# Reading a helical binding site, one replacement at a time

A surface made of helices poses a mixed chemical problem. Some of its side chains are greasy and are best buried against other greasy side chains. Others are aromatic rings with a polar group at the edge, and others carry a full charge, which costs energy to bury without a partner. A binder has to satisfy all three kinds at once, using side chains on its own helices.

The target here is a P4Ha_N domain-containing protein from Rhabditida. The domain family is named after the N-terminal region of the alpha subunit of prolyl 4-hydroxylase, an enzyme best known for modifying collagen.

Everything below is computed, not measured: a structure prediction model supplied the structures, and its interface score, not a laboratory assay, decided each outcome.

Target sequence: MIITVDKPLVQEDLTGAAIGLLRLQDTYRLDTKDLADGRIYNDQGNYTFTAGDCFEVGKAAYHDGDYYHTIMWMEEAKRRLEEEEVPTASISEILEYLSFSLYKQGNLKHALKFVEELYRIG

Starting binder sequence: DGEMDRLERDIRRLARARSGSAETLRELLKIGIRLEEIALDAYAQLQATPGESPRRRRLERRFYRAAELIKMLNPVLDAAFARMAAASARQ

Predicted complex (target, then binder):
């Protein structure tokens, strides 16, 4: 659902939570999938990230210039989107962030893979 | 020689189109991948071809031509991605 489940999430709260999560992930070298599953240390939290939640974390990383974590979280968003009956994120937006971030890292072959997916969905 | 002339024409054509479409980005990325392959292959062969020879000069020309085309391609790719972002995002 949403990271903060008991009240409406305002954009500033979402951005701040995403930045804090990215800082925690970077400091402790946490796995993206584990974080998205609500798994910190050996504790299972009360939340599981949607594709939209992963997308927002990836977007926060992108605006911080962190293309590495942009790719990690956008790939997780893409994976979760495939399993959602009601989509919480846009596949074309995810693919755009992935292709550009990979291009900026110099990985043209991987960027091309996602641009080809964009081309196919037309 | 003919291949790099074709790749140059394609870069110029795609630059003039001023497009950020997935089709344009796909074509530009394929050109970049191919130019990098050409440059790396020429570089590897130069390291295996010491001394002065017509073959070494051809490899040098091939390497530098590919490098020049990569330099021409980079701003075209940057612009195409910027156009894609502008079309998708309103921010």
């Amino acid at each position: 659902m949403i990271i903060t489940v008991d009240k409406p999430l305002v954009q500033e709260d979402l951005t701040g939570a995403a930045i804090g999560l990215l800082r925690l992930q970077d400091t402790y070298r946490l796995d993206t999938k584990d974080l998205a599953d609500g798994r910190i240390y050996n504790d299972q939290g009360n939340y599981t990230f949607t594709a939209g939640d992963c997308f927002e974390v990836g977007k926060a990383a992108y605006h911080d210039g962190d293309y590495y974590h942009t790719i990690m979280w956008m790939e997780e968003a893409k994976r979760r989107l495939e399993e959602e009956e009601v989509p919480t994120a846009s596949i074309s937006e995810i693919l755009e962030y992935l292709s550009f971030s990979l291009y900026k890292q110099g990985n043209l072959k991987h960027a091309l893979k996602f641009v080809e997916e964009l081309y196919r969905i037309g | 020689d003919g291949e790099m002339d074709r790749l140059e024409r394609d870069i110029r054509r795609l630059a003039r189109a001023r497009s950020g479409s997935a089709e344009t980005l796909r074509e530009l990325l394929k050109i970049g991948i191919r130019l990098e392959e050409i440059a790396l292959d020429a570089y590897a062969q130069l390291q295996a071809t010491p001394g002065e020879s017509p073959r070494r000069r051809r490899l040098e020309r091939r390497f530098y031509r590919a490098a020049e085309l990569i330099k021409m391609l980079n701003p075209v790719l940057d612009a195409a991605f910027a156009r894609m972002a502008a079309a998708s995002a309103r921010q």

The target's site had a greasy strip (L108, A111, L112, V115 and L118), an aromatic group (Y62, Y97, F100, Y103 and Y119) and several charges, among them E93, E96, E116, K104 and K109. The binder was a small protein of 91 residues that met this site with its second and third helices. On helix 2, binder residues L25, L29 and I33 lay along the greasy strip, with R26 and K30 beside them. On helix 3, L77, D78 and F81 met the target around Y103, while M84 and S88 reached E96.

Each mutant below is compared with the parent, meaning the best design up to that point.

## L29V and M84N

This mutant joined two replacements, L29V on helix 2 and M84N on helix 3, and was predicted to weaken binding greatly. In the parent, the binder's L29 touched the target's L108, A111, L112 and V115, and M84 lay against E96. The model found no dependable arrangement for the mutant, so its new contacts are unknown. Both replacements removed greasy surface, which may have contributed, but the pair cannot say which mattered more. The starting design remained the parent.

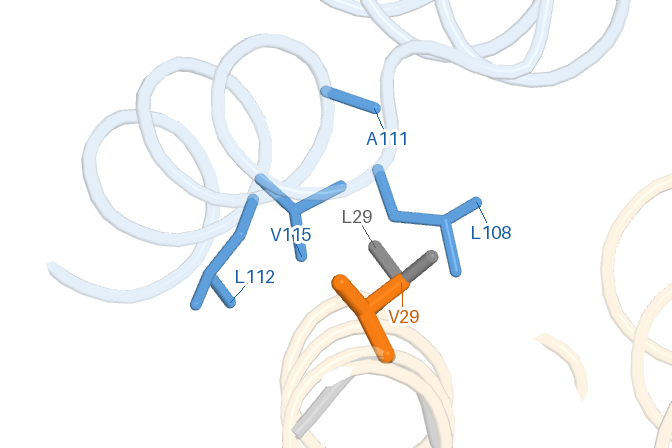
Close-up of L29V, with the variant laid onto the earlier design's pose: old side chain gray, new one orange, and target residues L108, A111, L112 and V115 blue. Only one of the repeated predictions is pictured each time, with dashes for its possible hydrogen bonds; the text goes by what most predictions agree on, which may be fewer bonds.

## G32D and I33R

G32D and I33R, neighbors on helix 2, came together in a mutant that scored far below the parent. Binder residue G32 had made only slight contact with the target's L108, whereas I33 had been buried against L108, K109 and L112. Again the model gave no trustworthy placement. A likely reason is that two charges were brought to a largely greasy stretch, though their separate effects are unknown. The parent did not change.

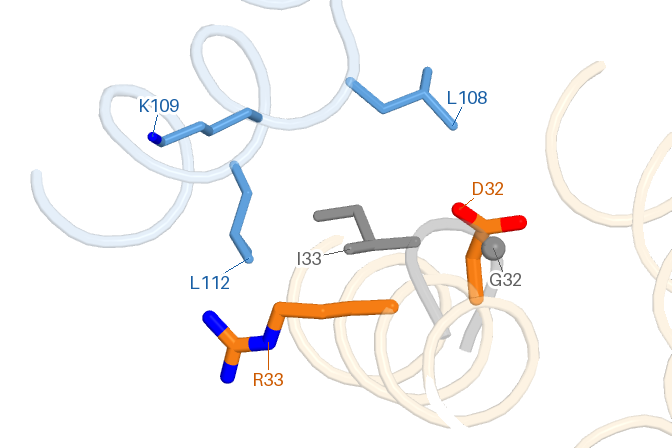
Close-up of G32D and I33R, with target residues L108, K109 and L112.

## L29M and I33V

With L29M and I33V, both on helix 2, the mutant was predicted to be neutral: it scored about level with the parent. M29 kept all of the old leucine's contacts and added the target's Y103. V33, a smaller side chain, still touched L108 and K109 but no longer L112. Nearby, the binder's L25 lost V115 and R26 lost L112. Both new side chains were still greasy, which probably helps to explain why so little changed. The starting design was kept as the parent.

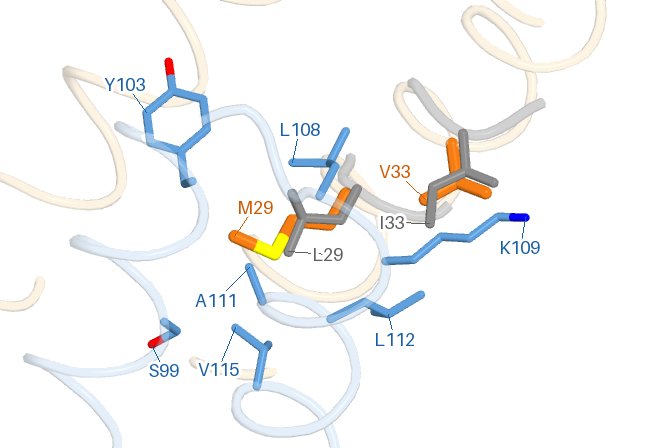
Close-up of L29M and I33V, with target residues S99, Y103, L108, K109, A111, L112 and V115.

## F81Y

The single replacement F81Y, on helix 3, was predicted to strengthen binding. Binder residue F81 had sat against the target's S99, F100 and Y103. Y81 kept all three contacts and added a hydrogen bond to S99, while L29 elsewhere lost its contact with L108. Tyrosine is essentially phenylalanine with a hydroxyl group, so the gain plausibly came from adding a polar group without giving up the ring. Because nothing else was changed, the predicted benefit belongs to this replacement. The F81Y mutant became the new parent.

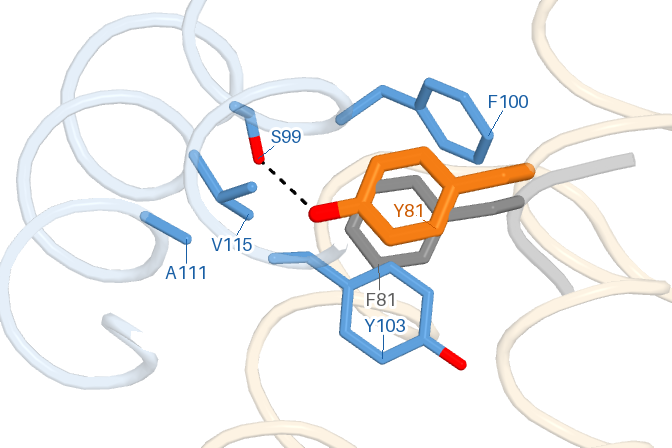
Close-up of F81Y, with target residues S99, F100, Y103, A111 and V115.

## E23W and Y81L

E23W on helix 2 and Y81L on helix 3 made up a mutant predicted to be strongly deleterious. The binder's E23 had rested on the target's Y119, and Y81 had both touched and hydrogen-bonded S99 while lying against F100 and Y103. No reliable pose emerged for the mutant. Leucine has neither a ring nor a hydroxyl, so losing the tyrosine may have hurt, but the bulky tryptophan is an equally open suspect. The parent still carried Y81 and E23.

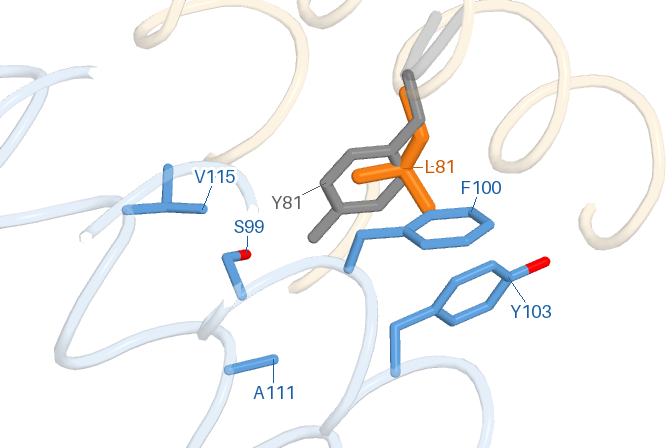
Close-up of Y81L, with the variant laid onto the earlier design's pose and target residues S99, F100, Y103, A111 and V115.

## L77N and M84Q

Two helix 3 replacements, L77N and M84Q, gave a mutant that was predicted to diminish binding severely. The binder's L77 had lain against the target's Y103, and M84 against E96. In the mutant the whole binder moved: N77 ended up only near the target's L24 and Y28, and Q84 had no lasting contact. The backbone hydrogen bond from binder residue N74 to Y103 was lost, as was E36's contact with L108. Both replacements exchanged a greasy side chain for a polar one, a plausible cause, though not one that can be divided between them. The parent stayed in place.

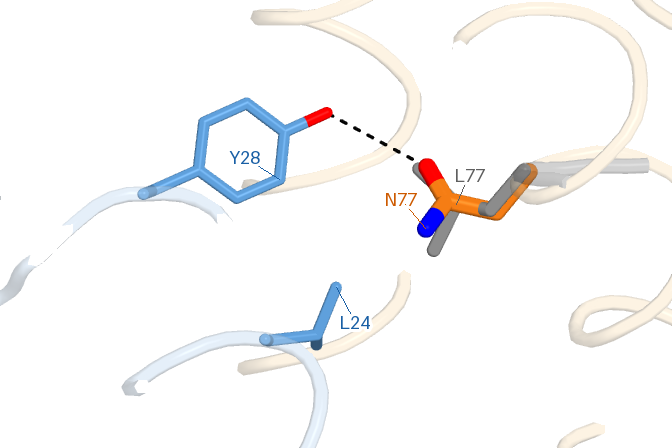
Close-up of L77N, with the old binder laid onto the new pose and target residues L24 and Y28.

## R26I and L77I

The mutant with R26I on helix 2 and L77I on helix 3 scored above the parent. The binder's R26 had touched the target's L112, E116 and Y119. I26 kept those contacts and added V115, while I77 held the contact with Y103 that L77 had made. There were small losses too, since A22 no longer touched L118 and L25 no longer touched V115. An uncharged, greasy side chain at position 26 may suit L112 and V115 better, but the two replacements were never separated, so the credit is shared. This mutant was carried forward as the parent.

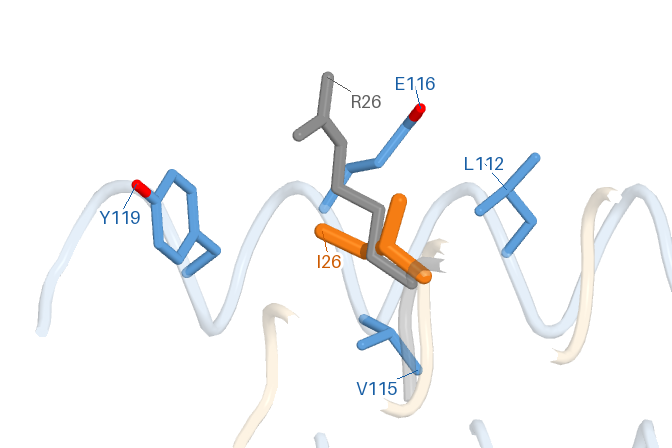
Close-up of R26I, with target residues L112, V115, E116 and Y119.

## N74I and Y81I

N74I and Y81I, both on helix 3, produced a mutant predicted to be highly damaging. In the parent, the backbone of binder residue N74 hydrogen-bonded the target's Y103; I74 only grazed that residue. I81 still lay against F100 and Y103 but lost S99 entirely, hydrogen bond included. New greasy contacts appeared, from L25 to V115 and from M84 to F100, without rescuing the score. The loss of polar contacts fits the result, although the share due to each replacement is unknown. The parent was unchanged.

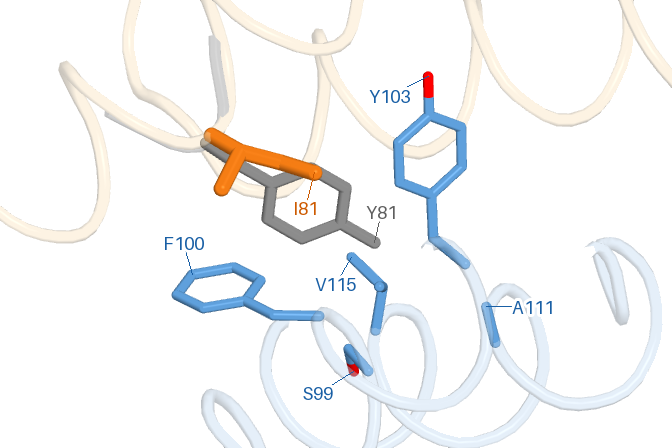
Close-up of Y81I, with target residues S99, F100, Y103, A111 and V115.

## P75E and A85F

P75E and A85F, again on helix 3, together gave a mutant that was predicted to boost binding. Binder residue 75 had no lasting contact with the target as proline or as glutamate. Position 85 changed more: A85 had touched nothing steadily, whereas F85 lay against the target's E96, Y97 and F100. The binder's A22 also regained L118. A large aromatic side chain beside other aromatics is a reasonable explanation, but P75E was not tested alone and could have acted within the binder. The mutant replaced its parent.

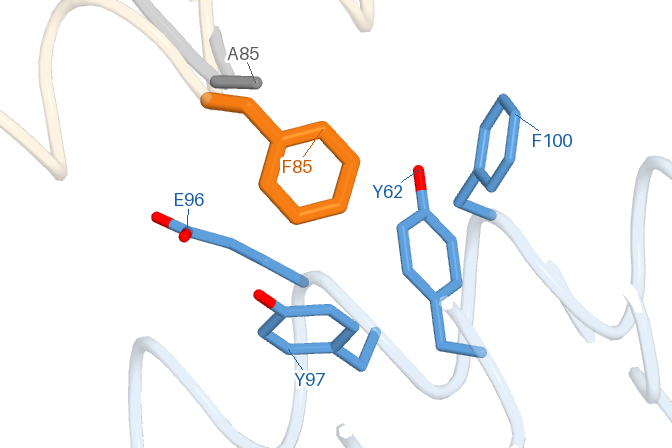
Close-up of A85F, with target residues Y62, E96, Y97 and F100.

## Y81L and M84H

A mutant pairing Y81L with M84H, one helical turn apart on helix 3, scored far below the parent. The binder's Y81 had by now made two hydrogen bonds to the target's S99, one of them to its backbone. L81 lost both and all contact with S99, keeping only F100 and Y103. H84, by contrast, gained a hydrogen bond to E96 and a contact with F100. The loss of tyrosine's polar group may have outweighed those gains, but the pair does not prove it. The parent kept both original side chains.

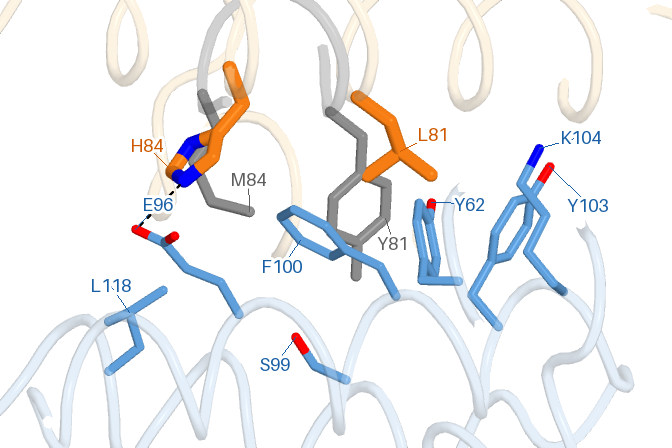
Close-up of Y81L and M84H, with target residues Y62, E96, S99, F100, Y103, K104 and L118.

## K30A and F85E

K30A on helix 2 and F85E on helix 3 were combined in a mutant predicted to weaken binding by a large margin. The binder's K30 had touched the target's L112, and A30 had no steady contact. F85 had met E96, Y97 and F100, while E85 only skimmed Y62, and the binder shifted on the surface. Placing a negative charge near the target's negatively charged E96 offers a likely reason, but the loss of K30 came at the same time. The parent was retained.

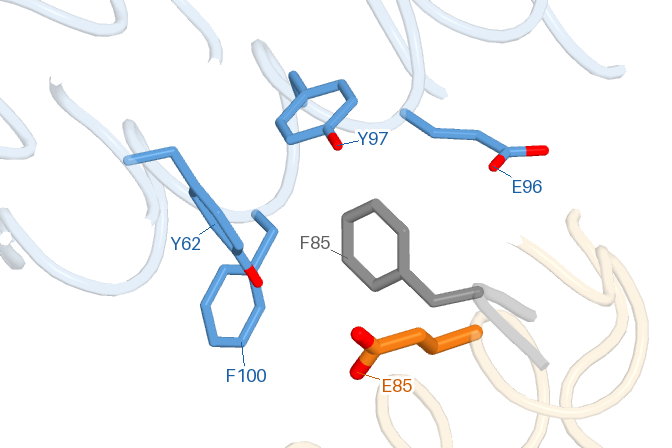
Close-up of F85E, with target residues Y62, E96, Y97 and F100.

## K30E

Alone on helix 2, K30E was predicted to be tolerated, with a score close to the parent's. Both the parent's K30 and the mutant's E30 lay against the target's L112. The new glutamate also sat near the target's E116, and two negative charges would be expected to repel. That cost did not show in the score, and the contacts do not explain why. The parent kept its lysine.

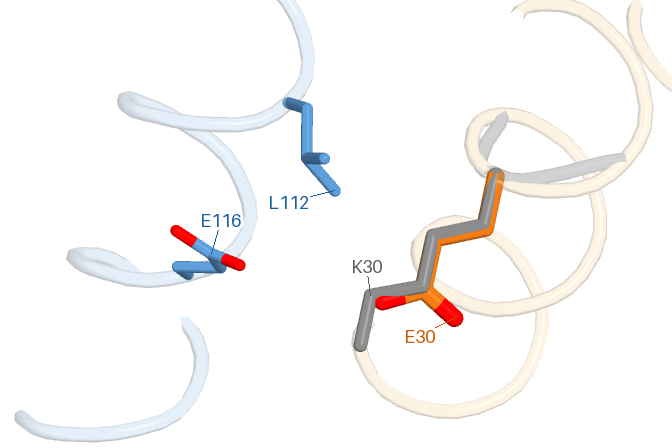
Close-up of K30E, with target residues L112 and E116.

## I33T and I77H

The mutant carrying I33T on helix 2 and I77H on helix 3 was predicted to be severely deleterious. The binder's I33 had touched the target's L108 and K109; T33 kept only K109. H77 still lay against Y103, as I77 had, and L29 picked up L108. Since the contacts changed little, they only partly account for so large a drop. Both replacements put a more polar side chain where a greasy one had been, which may be the common thread. The parent was not replaced.

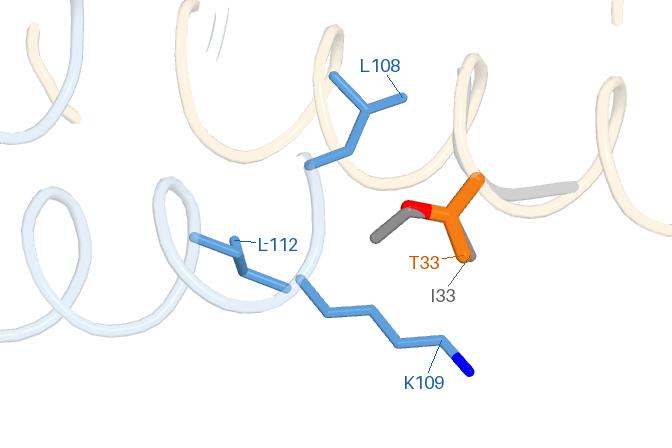
Close-up of I33T, with target residues L108, K109 and L112.

## G2S and F85M

G2S on helix 1 and F85M on helix 3 gave a mutant predicted to be neutral. Binder residue 2 made no steady contact with the target before or after. At position 85, methionine lost the phenylalanine's contact with E96, kept Y97 and F100, and added Y62. Methionine is also large and greasy, which probably let it stand in for the ring. With no clear gain, the parent kept F85.

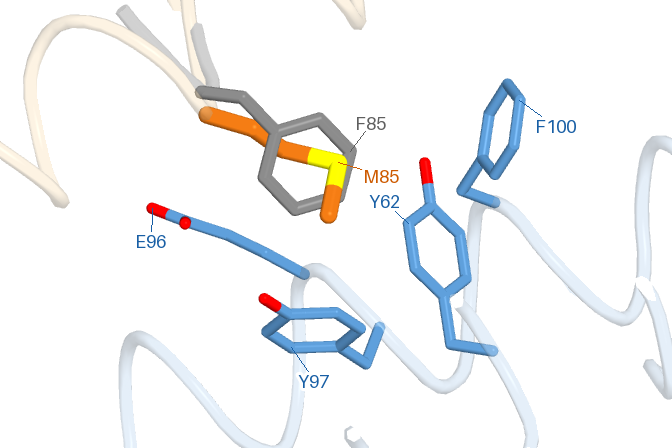
Close-up of F85M, with target residues Y62, E96, Y97 and F100.

## M84S and F85Y

Neighboring replacements on helix 3, M84S and F85Y, yielded a mutant that scored plainly below the parent. The binder's M84 had rested on the target's E96, and F85 on E96, Y97 and F100. Afterward S84 and Y85 each made only faint contact with E96. The binder's A22 also lost L118, and S88 lost its hydrogen bond to E96. Serine is much smaller than methionine, so lost greasy surface is one plausible cause, but the tyrosine's part cannot be separated. The parent stood.

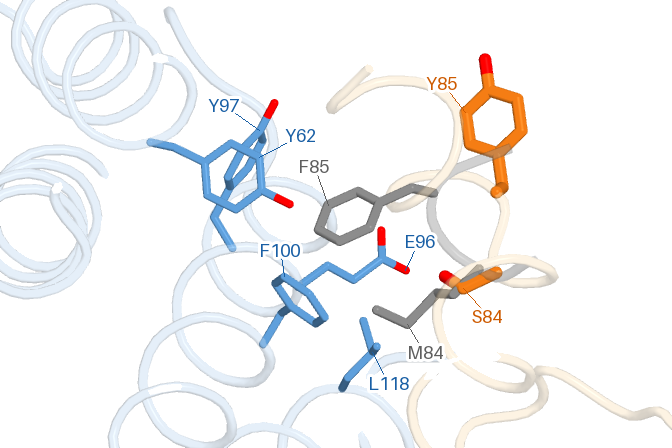
Close-up of M84S and F85Y, with target residues Y62, E96, Y97, F100 and L118.

## I33Y and S88K

I33Y on helix 2 and S88K on helix 3 formed a mutant predicted to be damaging, though less so than the steepest drops. The binder's I33 had met the target's L108 and K109, while Y33 made only marginal contact with L108. K88 gained a good deal: a salt bridge to E96 in place of S88's hydrogen bond, a hydrogen bond to S92 and a contact with E93. Those additions did not lift the total, and the poorer fit of the larger tyrosine may be why. The parent was kept.

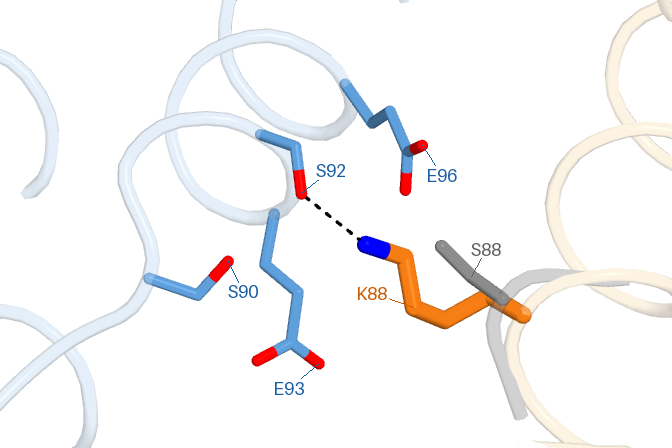
Close-up of S88K, with target residues S90, S92, E93 and E96.

## E36K

E36K, a single replacement on helix 2, was predicted to be neutral. The binder's E36 had touched the target's L108. K36 gave up that contact and instead formed a hydrogen bond to the backbone of G106. One modest contact was thus exchanged for another, which fits the level score despite the reversed charge. The parent did not change.

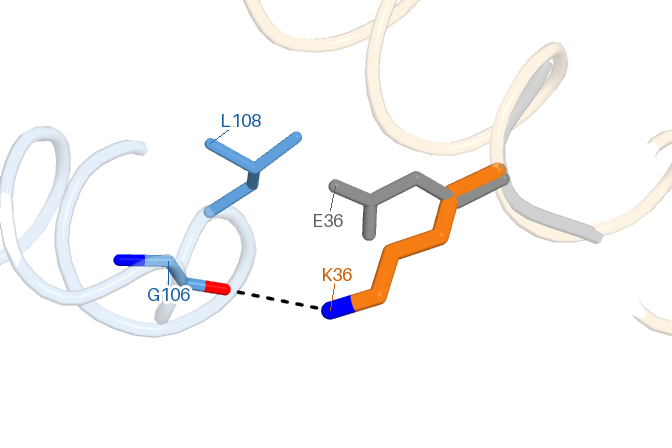
Close-up of E36K, with target residues G106 and L108.

## L29I

The single replacement L29I on helix 2 was predicted to be tolerated, scoring about the same as the parent. The binder's L29 had touched the target's A111, L112 and V115; I29 touched L108 and L112 instead. Y81 also lost its hydrogen bond to the backbone of S99. Isoleucine is as greasy as leucine and similar in size, which probably kept the balance. L29 stayed in the parent.

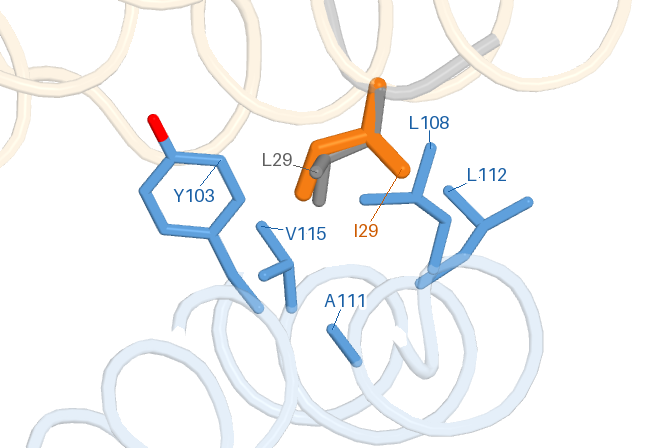
Close-up of L29I, with target residues Y103, L108, A111, L112 and V115.

## The best design

The best design overall was the mutant that added P75E and A85F to a parent already carrying F81Y, R26I and L77I. It was predicted to bind far better than the starting design, with a confidently modelled interface. Whether it binds in reality is unknown.

Final binder sequence: DGEMDRLERDIRRLARARSGSAETLIELLKIGIRLEEIALDAYAQLQATPGESPRRRRLERRFYRAAELIKMLNEVIDAAYARMFAASARQ

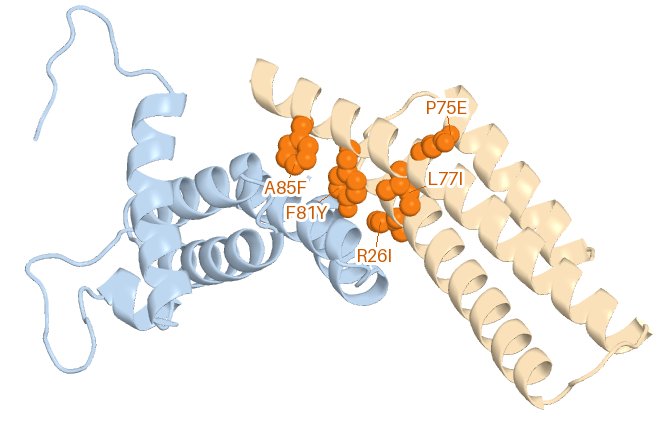
The whole final complex, with the target pale blue, the binder pale orange, and the side chains that differ from the start shown as orange spheres.

## What this target wants from a binder

The predictions favor a greasy face on helix 2, set against the target's L108, A111, L112 and V115. At binder position 29, isoleucine matched leucine when tested alone, and methionine did so alongside I33V. Position 33 appears to want a modest greasy side chain: valine held level in that same pair, while arginine, threonine and tyrosine all appeared in weakened pairs. Isoleucine at position 26 arrived in an improved pair, so its own value is likely but unproven.

On helix 3, the clearest lesson is tyrosine at position 81, where the ring met F100 and Y103 and the added hydroxyl accompanied a hydrogen bond to S99. Its advantage over phenylalanine was isolated. Leucine and isoleucine there appeared only in strongly weakened pairs. Position 77, facing Y103, seems to favor a greasy side chain, since asparagine and histidine both came with large losses. Position 85 favors a large greasy one: phenylalanine came in with an improvement and methionine held level, while glutamate and tyrosine fell in pairs. Methionine at 84 is worth keeping, with the caution that none of its replacements was tested alone.

Some positions looked forgiving. Reversing the charge at 30 or 36 hardly moved the prediction, so the rim of helix 2 may be a place to adjust other properties.

What the predictions advise against is putting polar or charged side chains at the greasy positions 33, 77 and 85. They also warn against counting contacts as if each were worth the same: a new hydrogen bond or salt bridge to E96 appeared in mutants that still scored lower. Since many replacements were made in pairs, testing them singly would be the most useful next step.